# Side chain by side chain: a minibinder for a Patescibacteria FAD-binding protein

The target is an FAD-binding FR-type domain-containing protein from the Patescibacteria group.

Target sequence: MLSEILEVKPETPSVTSFKYTKPANFSYSPGQFTNIELDIADCDERCNKRNFSLVSSPTDDYLMFATRVGASRFKQTTETLTNGNQFHLTGPFGRFILNEDERVGAVMLSGGIGITPLHSMIKYATYKQLPKPITLIYSNSTADDIPFKKDLDEYATQNKHFQAHYTVTNTADTPPSGGWTGRKGRIDETMIQELIPNWQICEFYVCGPAQMVIEIKKLLVNMGLDVEKLKSELFTGY

Starting binder: QELEYSEDELYEFLSAVVREVLEGPVAYTVKQLIAYLKRKLRERFPGLSDEEVDKIVNAFMEEQNSGYD

Structure prediction before any mutation:
């Protein structure tokens, strides 16, 4: 399918988002991803494709992906994209999808760019006015590099069933004046129990780097979570 | 003799292995995951030396964790 860049936006010092045209009859569920193929000079098909979670909601009239800045030829090519640039995509792919059953609370645990499929789910639930409890715990290294925090805060004001909680792990880089007043440290058992007292009956959505997702899975299993209530996804596209 | 593999093929393979572990019943530690990834990489790409396998898996894990703690 052919698509075209509509908007390129720096979200944080390290993350850029790309809005692009939604192909005719393109349909997806919140949490799914697409394969993005760029026209990269001196690059064979082995370095011109990446999977990106859709940041956009299915209810948007556009698609969006986000990526962290980096040195790879693919990522450097994304830095040259401007409105009107065309590229190919395939999809949708993935089974990391929001369960819309409002009787089941969702706990979303994320880090860094791993927020992208969860952003789609949260925006979708907010736009559709789903009376579904959703609690996000979002871990990042520094307070100035929390992708989509403004959006998430806005969804929390618009959707009384959605709560967002942020934790920062590298306090040495926390701004001193007007500094971070939120939680500090990695997502742990105490944090989950405090923020989600009924966590045992919730479904968990975990998305981030492989190391984080593995550590969180082990944590939840050790807490006694039924593994059938755990959904996880590895963020791709690095 | 260079093997006909690309960074994209290596990362897609490692990502698929991690996804399999995450969807499976066993809760791995990070150390166990790294050891498992190295073993699966050697099985899939037998021309890689132990040093190449170590570099590839460590780079994959480092890239995955960029911007997270």

Every structure and binding effect described here comes from computation, not from measurement.

## 1. What does A27L do in a binder loop?

Predicted binding is essentially unchanged. Leucine offers more hydrophobic surface than alanine, but neither design can be placed reliably on the target, so there are no contacts to compare. The starting design remains the parent, the best design so far and the basis for the next mutant.

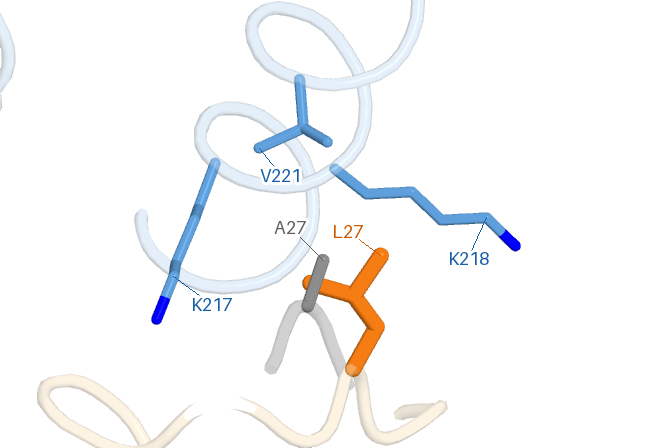
A27L with target K217, K218 and V221; in close-ups, the old side chain is gray, the new one orange and target residues blue. Throughout, dashed lines are the polar contacts of just the one model drawn; some don't hold up in repeat predictions, and the text doesn't count them.

## 2. How do V18I/V21I/M61I fare together?

This mutant ranks about level with the parent. Two valines in the binder's first helix each gain a carbon, and a flexible methionine in its third helix becomes a branched isoleucine. The binding position stays uncertain after these conservative replacements, and none is kept.

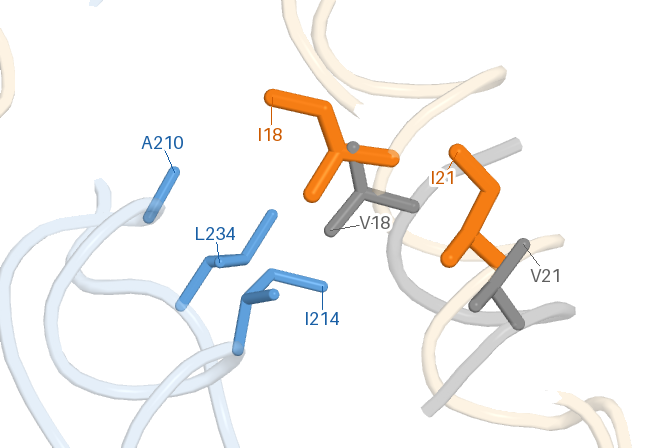
V18I and V21I with target A210, I214 and L234.

## 3. What comes of A16E/F60W?

The mutant ranks better, and the binder now takes up a defined position on the target. W60, in the third helix, rests against target A210, while E16, in the first, makes no consistent contact.

An alanine leaves room for a broad ring to lie against it, which makes tryptophan the tempting explanation. Glutamate could also help indirectly, however, and this mutant cannot separate the two. Both replacements enter the parent.

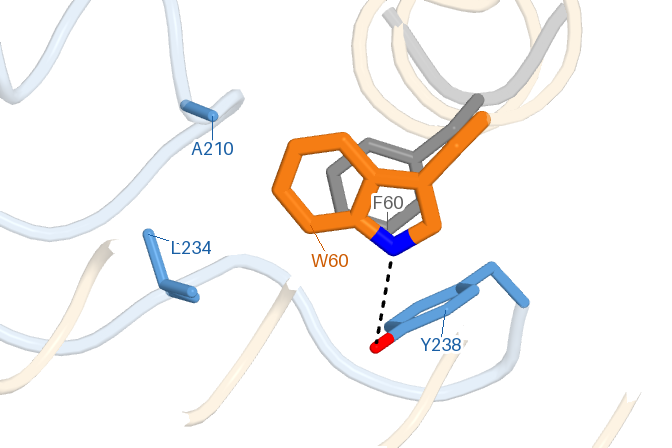
F60W with target A210, L234 and Y238.

## 4. What is the effect of R19V/G24N/Y28Q?

The predicted effect is negative, so the parent stays. In the parent's first helix, R19 forms a salt bridge with target E233. In the following loop, G24 hydrogen-bonds through its backbone to target K217, and Y28 grazes target I214 and K218.

The mutant has no reliable placement. Valine cannot form the salt bridge, and asparagine may restrict a loop that glycine left flexible, but any of the replacements could be responsible.

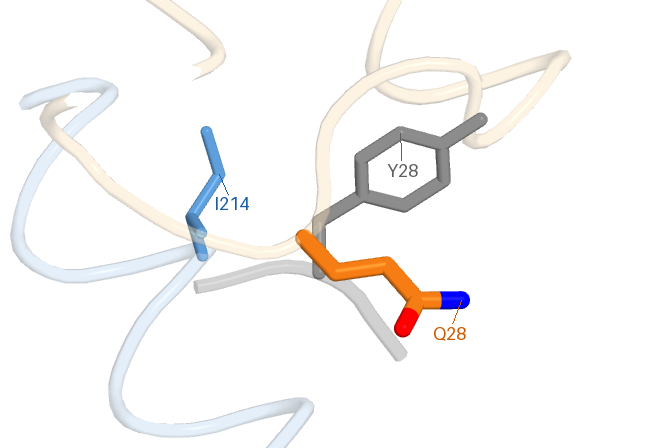
Y28Q with target I214.

## 5. How does the first helix respond to V18W?

Predicted binding is reduced. The parent's V18 sits against target L234, a match of two aliphatic side chains, whereas the tryptophan mutant no longer docks in a well-defined way. The large ring probably needs more room than this spot offers. Valine stays.

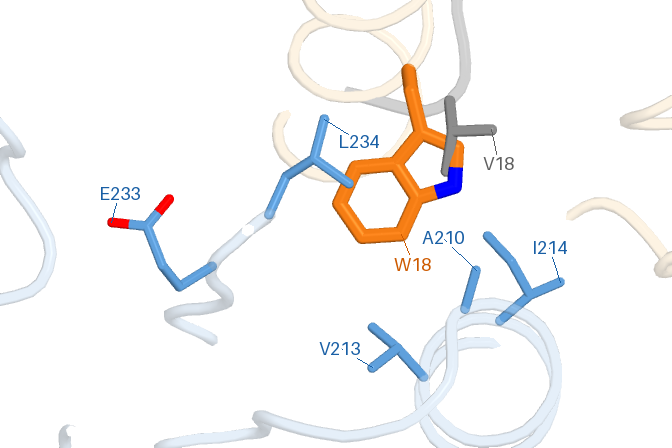
V18W with target A210, V213, I214, E233 and L234.

## 6. Where does G24D/W60F rank?

It ranks worse and is dropped. In the loop, D24 preserves glycine's backbone hydrogen bond to target K217. In the third helix, the restored F60 lies against target Y238, whereas tryptophan lay against A210.

Other contacts shift too. Binder V18, G67 and Y68 pick up target A210, S141 and S139, respectively, while binder D8 loses target R46 and binder A27 loses target K218 and V221. The smaller ring may seat the binder differently, though aspartate's share is unknown.

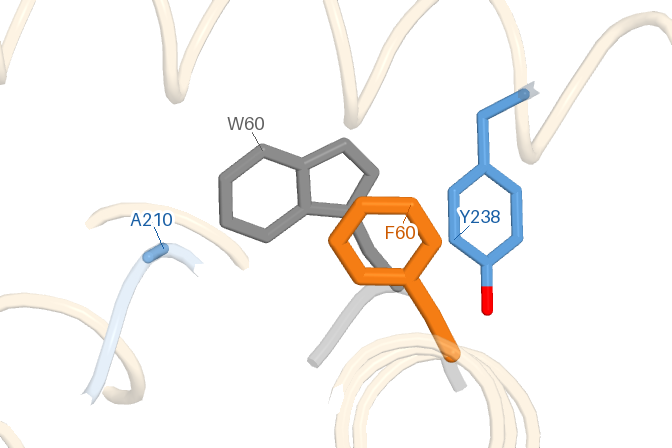
W60F with target A210 and Y238.

## 7. Does V21L make a difference?

The replacement is predicted to be tolerated, with no clear gain. V21, late in the first helix, makes a backbone hydrogen bond to target K217, which L21 only brushes. Binder V18 gains contact with target A210, and binder Q64 loses target Y238. These shifts may offset one another, and the parent keeps valine.

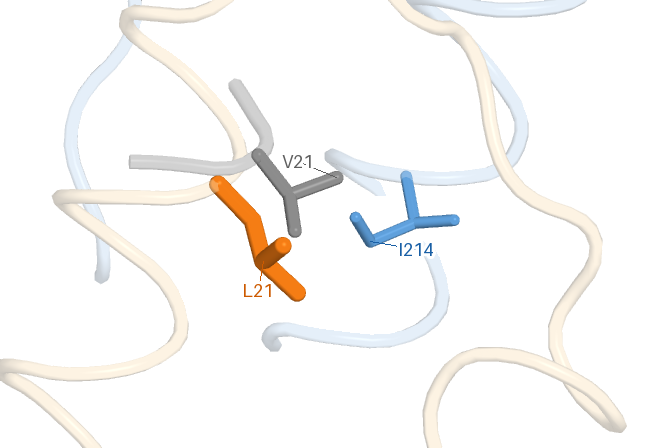
V21L with target I214.

## 8. What happens with N65S at the end of the third helix?

Predicted binding stays about the same. Asparagine hydrogen-bonds to target Q211, while the shorter serine only skims P209 and Q211. Elsewhere, binder E9 gains a salt bridge to target R46 as binder D8 loses touch with it, and the first helix adds packing against target I214 and L234. That may compensate for the missing bond. N65 is retained.

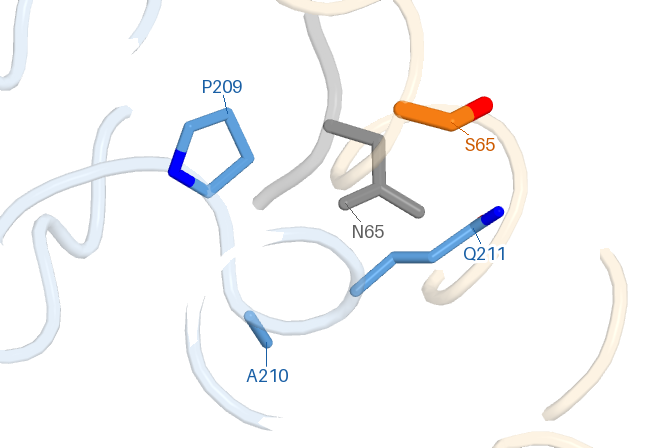
N65S with target P209, A210 and Q211.

## 9. And S66K, one residue further along?

This mutant ranks far better and becomes the parent. Position 66 lies in the binder's tail, where serine and lysine both make a backbone hydrogen bond to target R68. Binder D8, E9 and V18 gain contacts with target C47, R46 and A210, respectively, while target K217 loses its hydrogen bond to binder V21 and its packing with binder L22.

Lysine adds length and positive charge but finds no new partner, so the contacts do not explain a gain this large.

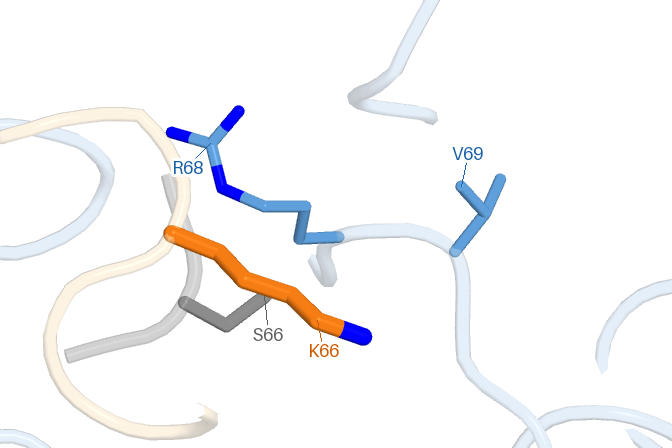
S66K with target R68 and V69.

## 10. What follows from L33Q/Q64W?

The pair is predicted to be severely damaging. In the parent, L33 of the second helix leans on target I214, and Q64 of the third hydrogen-bonds to the backbone of target A210. The mutant cannot be placed with confidence.

Glutamine puts a polar amide against a hydrophobic residue, and tryptophan adds bulk near a spot that binder W60 already occupies. Either could do the harm, and neither is kept.

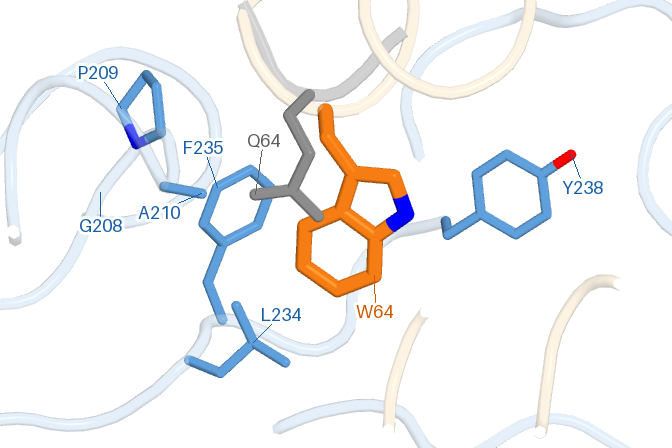
Q64W with target P209, A210, L234, F235 and Y238.

## 11. How does V30A play out in the second helix?

Predicted binding is sharply reduced. Valine spans target Q211 and E215, one helical turn apart, but alanine reaches only Q211. Binder A27 also loses its backbone hydrogen bond to target K218.

Even polar side chains have carbon stems to pack against. Valine's methyl groups probably fill the space beside them and help position the preceding binder loop. V30 stays.

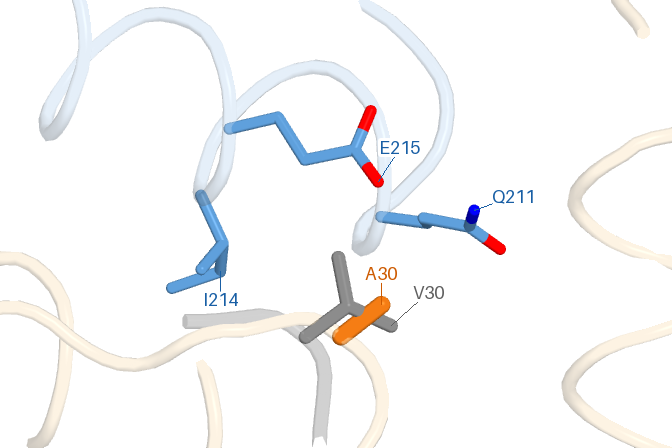
V30A with target Q211, I214 and E215.

## 12. What does W60I change?

The mutant ranks far worse and is discarded. W60 rests on target A210, and with isoleucine in its place the binder has no dependable binding position. This single replacement shows that the side chain at 60 matters in its own right. Isoleucine is hydrophobic too, so the breadth of tryptophan's flat ring is probably what counts.

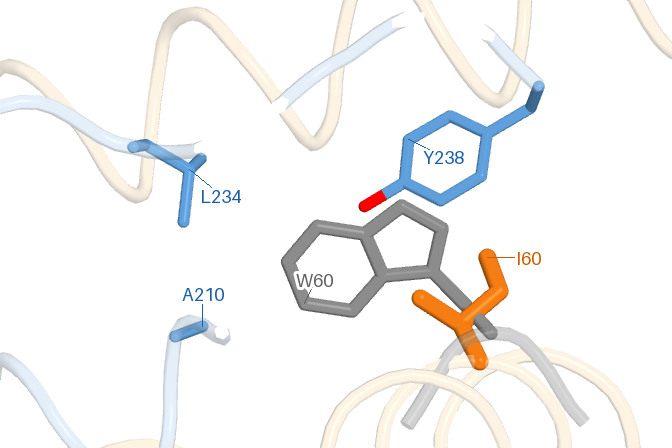
W60I laid onto the parent's pose, with target A210, L234 and Y238.

## 13. How does Y11F/V26E/D69H compare with the parent?

Predicted binding is improved, and all three replacements carry forward. In the first helix, Y11 lay against target Y238, while F11 has no stable partner in this model. In the loop, V26 only grazed target K217; E26 makes a backbone hydrogen bond to it and brings a complementary charge nearby.

At the binder's tip, H69 keeps aspartate's backbone bond to target R186, adds hydrogen bonding to T169 and lies against N170. Binder N65 also switches its hydrogen bonding to the backbone of target A210 and Q211. Histidine's polar ring suits both packing and bonding, but the gain cannot be assigned to it alone.

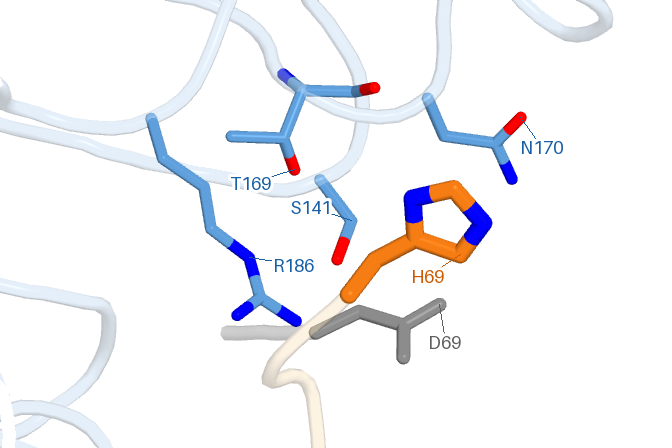
D69H with target S141, T169, N170 and R186.

## 14. What does G24V/T29Y do between the first two helices?

The predicted effect is strongly negative. The parent's G24 bonds through its backbone to target K217, and T29 lightly touches target K218, but the mutant's placement is uncertain. Valine disfavors backbone angles open to glycine, and tyrosine is much bulkier than threonine, so either might distort the loop. The parent is unchanged.

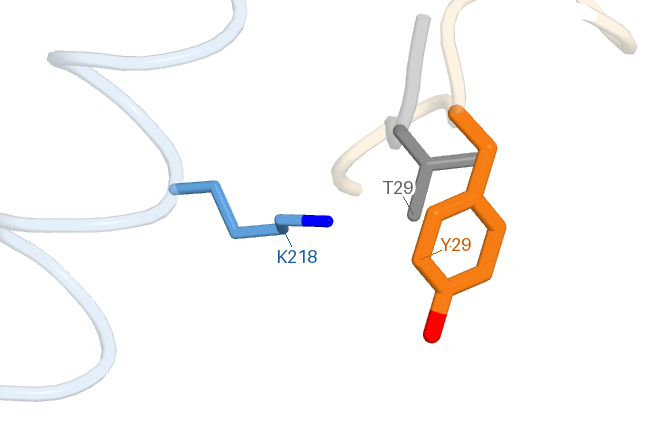
T29Y with target K218.

## 15. Where does L22F/Y68H land?

It ranks far worse and is set aside. L22, in the first helix, nestles among target V213, I214 and L234, with a backbone bond to K217. Y68, in the tail, lies against target R186, P209, Q211 and M212 and hydrogen-bonds to E215.

No reliable complex emerges for the mutant. Phenylalanine may fit the aliphatic patch poorly, histidine may cover too little of tyrosine's site, or both.

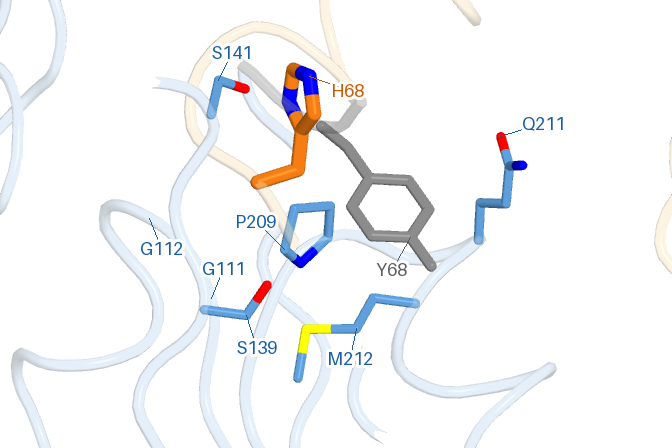
Y68H with target S139, S141, P209, Q211 and M212.

## 16. What about Y68F by itself?

Predicted binding is reduced. Phenylalanine preserves the tail's contacts with target R186, P209, Q211 and M212, but lacks the hydroxyl that bonds to E215. With the ring's partners unchanged, that hydrogen bond is the likely difference. Tyrosine stays.

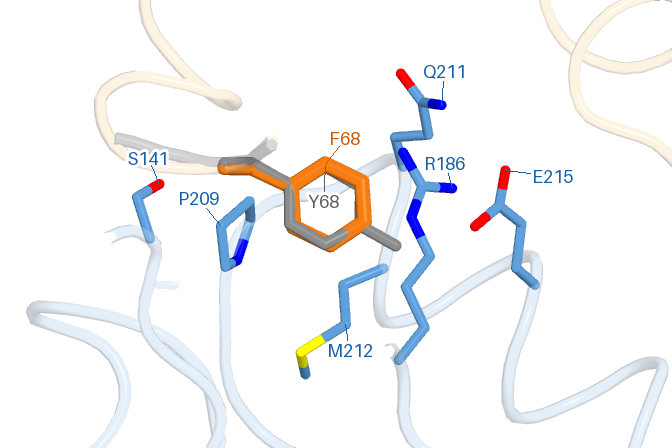
Y68F with target R186, P209, Q211, M212 and E215.

## 17. How does the second helix take L33H?

The replacement is predicted to be advantageous and joins the parent. Histidine lies against target I214, just as leucine did. Binder V30 now reaches I214 too, binder E9 gains a salt bridge with target R46, and binder D8 no longer sits close to the like charge of target D44. Binder V21 loses its backbone bond to target K217.

The benefit may come from a small reseating of the binder, since position 33 gains no new partner.

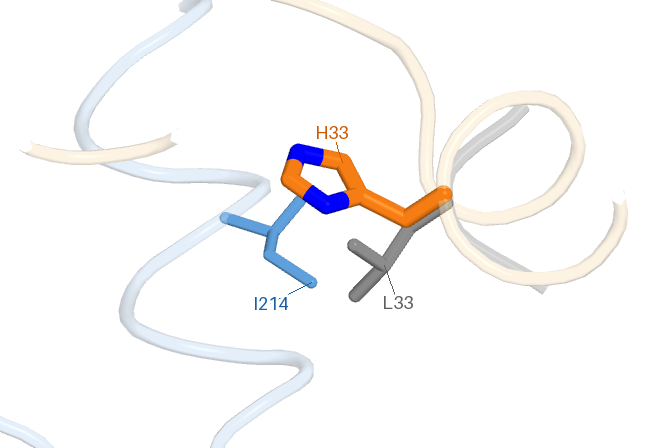
L33H with target I214.

## 18. What does K66Y do in the tail?

Predicted binding is greatly reduced, so lysine stays. In this parent, K66 only skims target R68, V69 and G70. Tyrosine settles against R68, but binder E63 loses its salt bridge to target K75, and binder H69 loses a backbone bond to target T169. Accommodating the ring may pull its neighbors away from their partners.

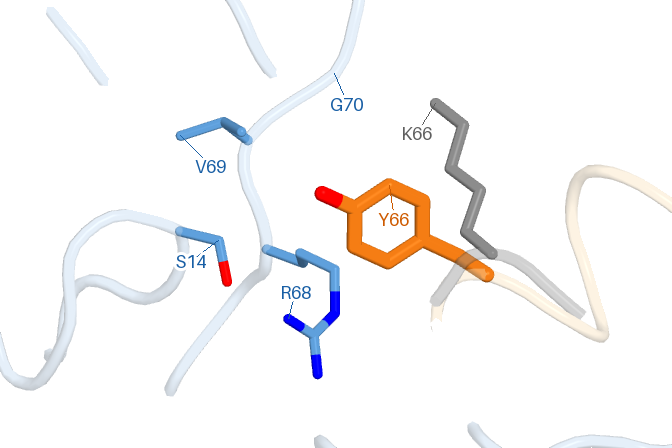
K66Y with target S14, R68, V69 and G70.

## The final design and what the target wants

The best design is mutant 17, which carries Y11F/A16E/V26E/L33H/F60W/S66K/D69H. It ranks far better than the start, and its interface is predicted with confidence.

Final binder: QELEYSEDELFEFLSEVVREVLEGPEAYTVKQHIAYLKRKLRERFPGLSDEEVDKIVNAWMEEQNKGYH

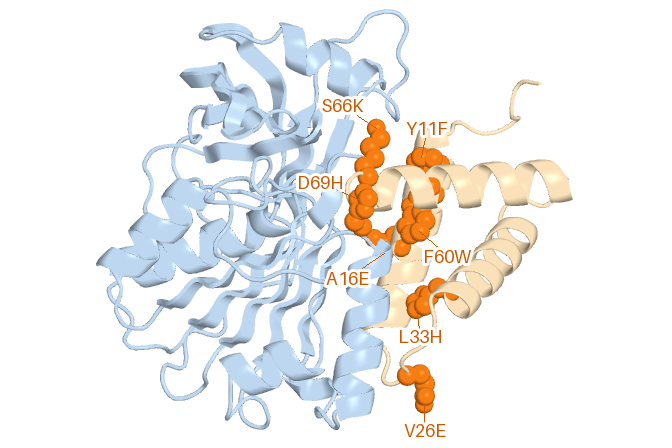
The final complex, with the target pale blue, the binder pale orange and side chains that differ from the start as orange spheres.

The predictions favor a binder that fits closely around the target helix beginning at A210. They call for tryptophan at binder position 60 against target A210, valine at 30 against I214 and E215, and histidine over leucine at 33. Modest aliphatic side chains at binder positions 18 and 22 suit the patch formed by target V213, I214 and L234.

In the tail, the predictions favor tyrosine at 68, with its hydroxyl bonded to target E215, and lysine at 66, for reasons the contacts leave unclear. Binder H69 reaches target T169, N170 and R186, though it was never tested alone. Charges are complementary in the final model: binder D8, E9, R19 and E63 pair with target R50, R46, E233 and K75, respectively. The loop holding G24 and E26 offers its backbone to target K217.

The predictions argue against shrinking binder positions 30 or 60, removing the hydroxyl at 68, or putting large rings at 18 or 66. Extra bulk at 22, 24, 29 and 64 also looks unfavorable, although that evidence comes only from combined replacements.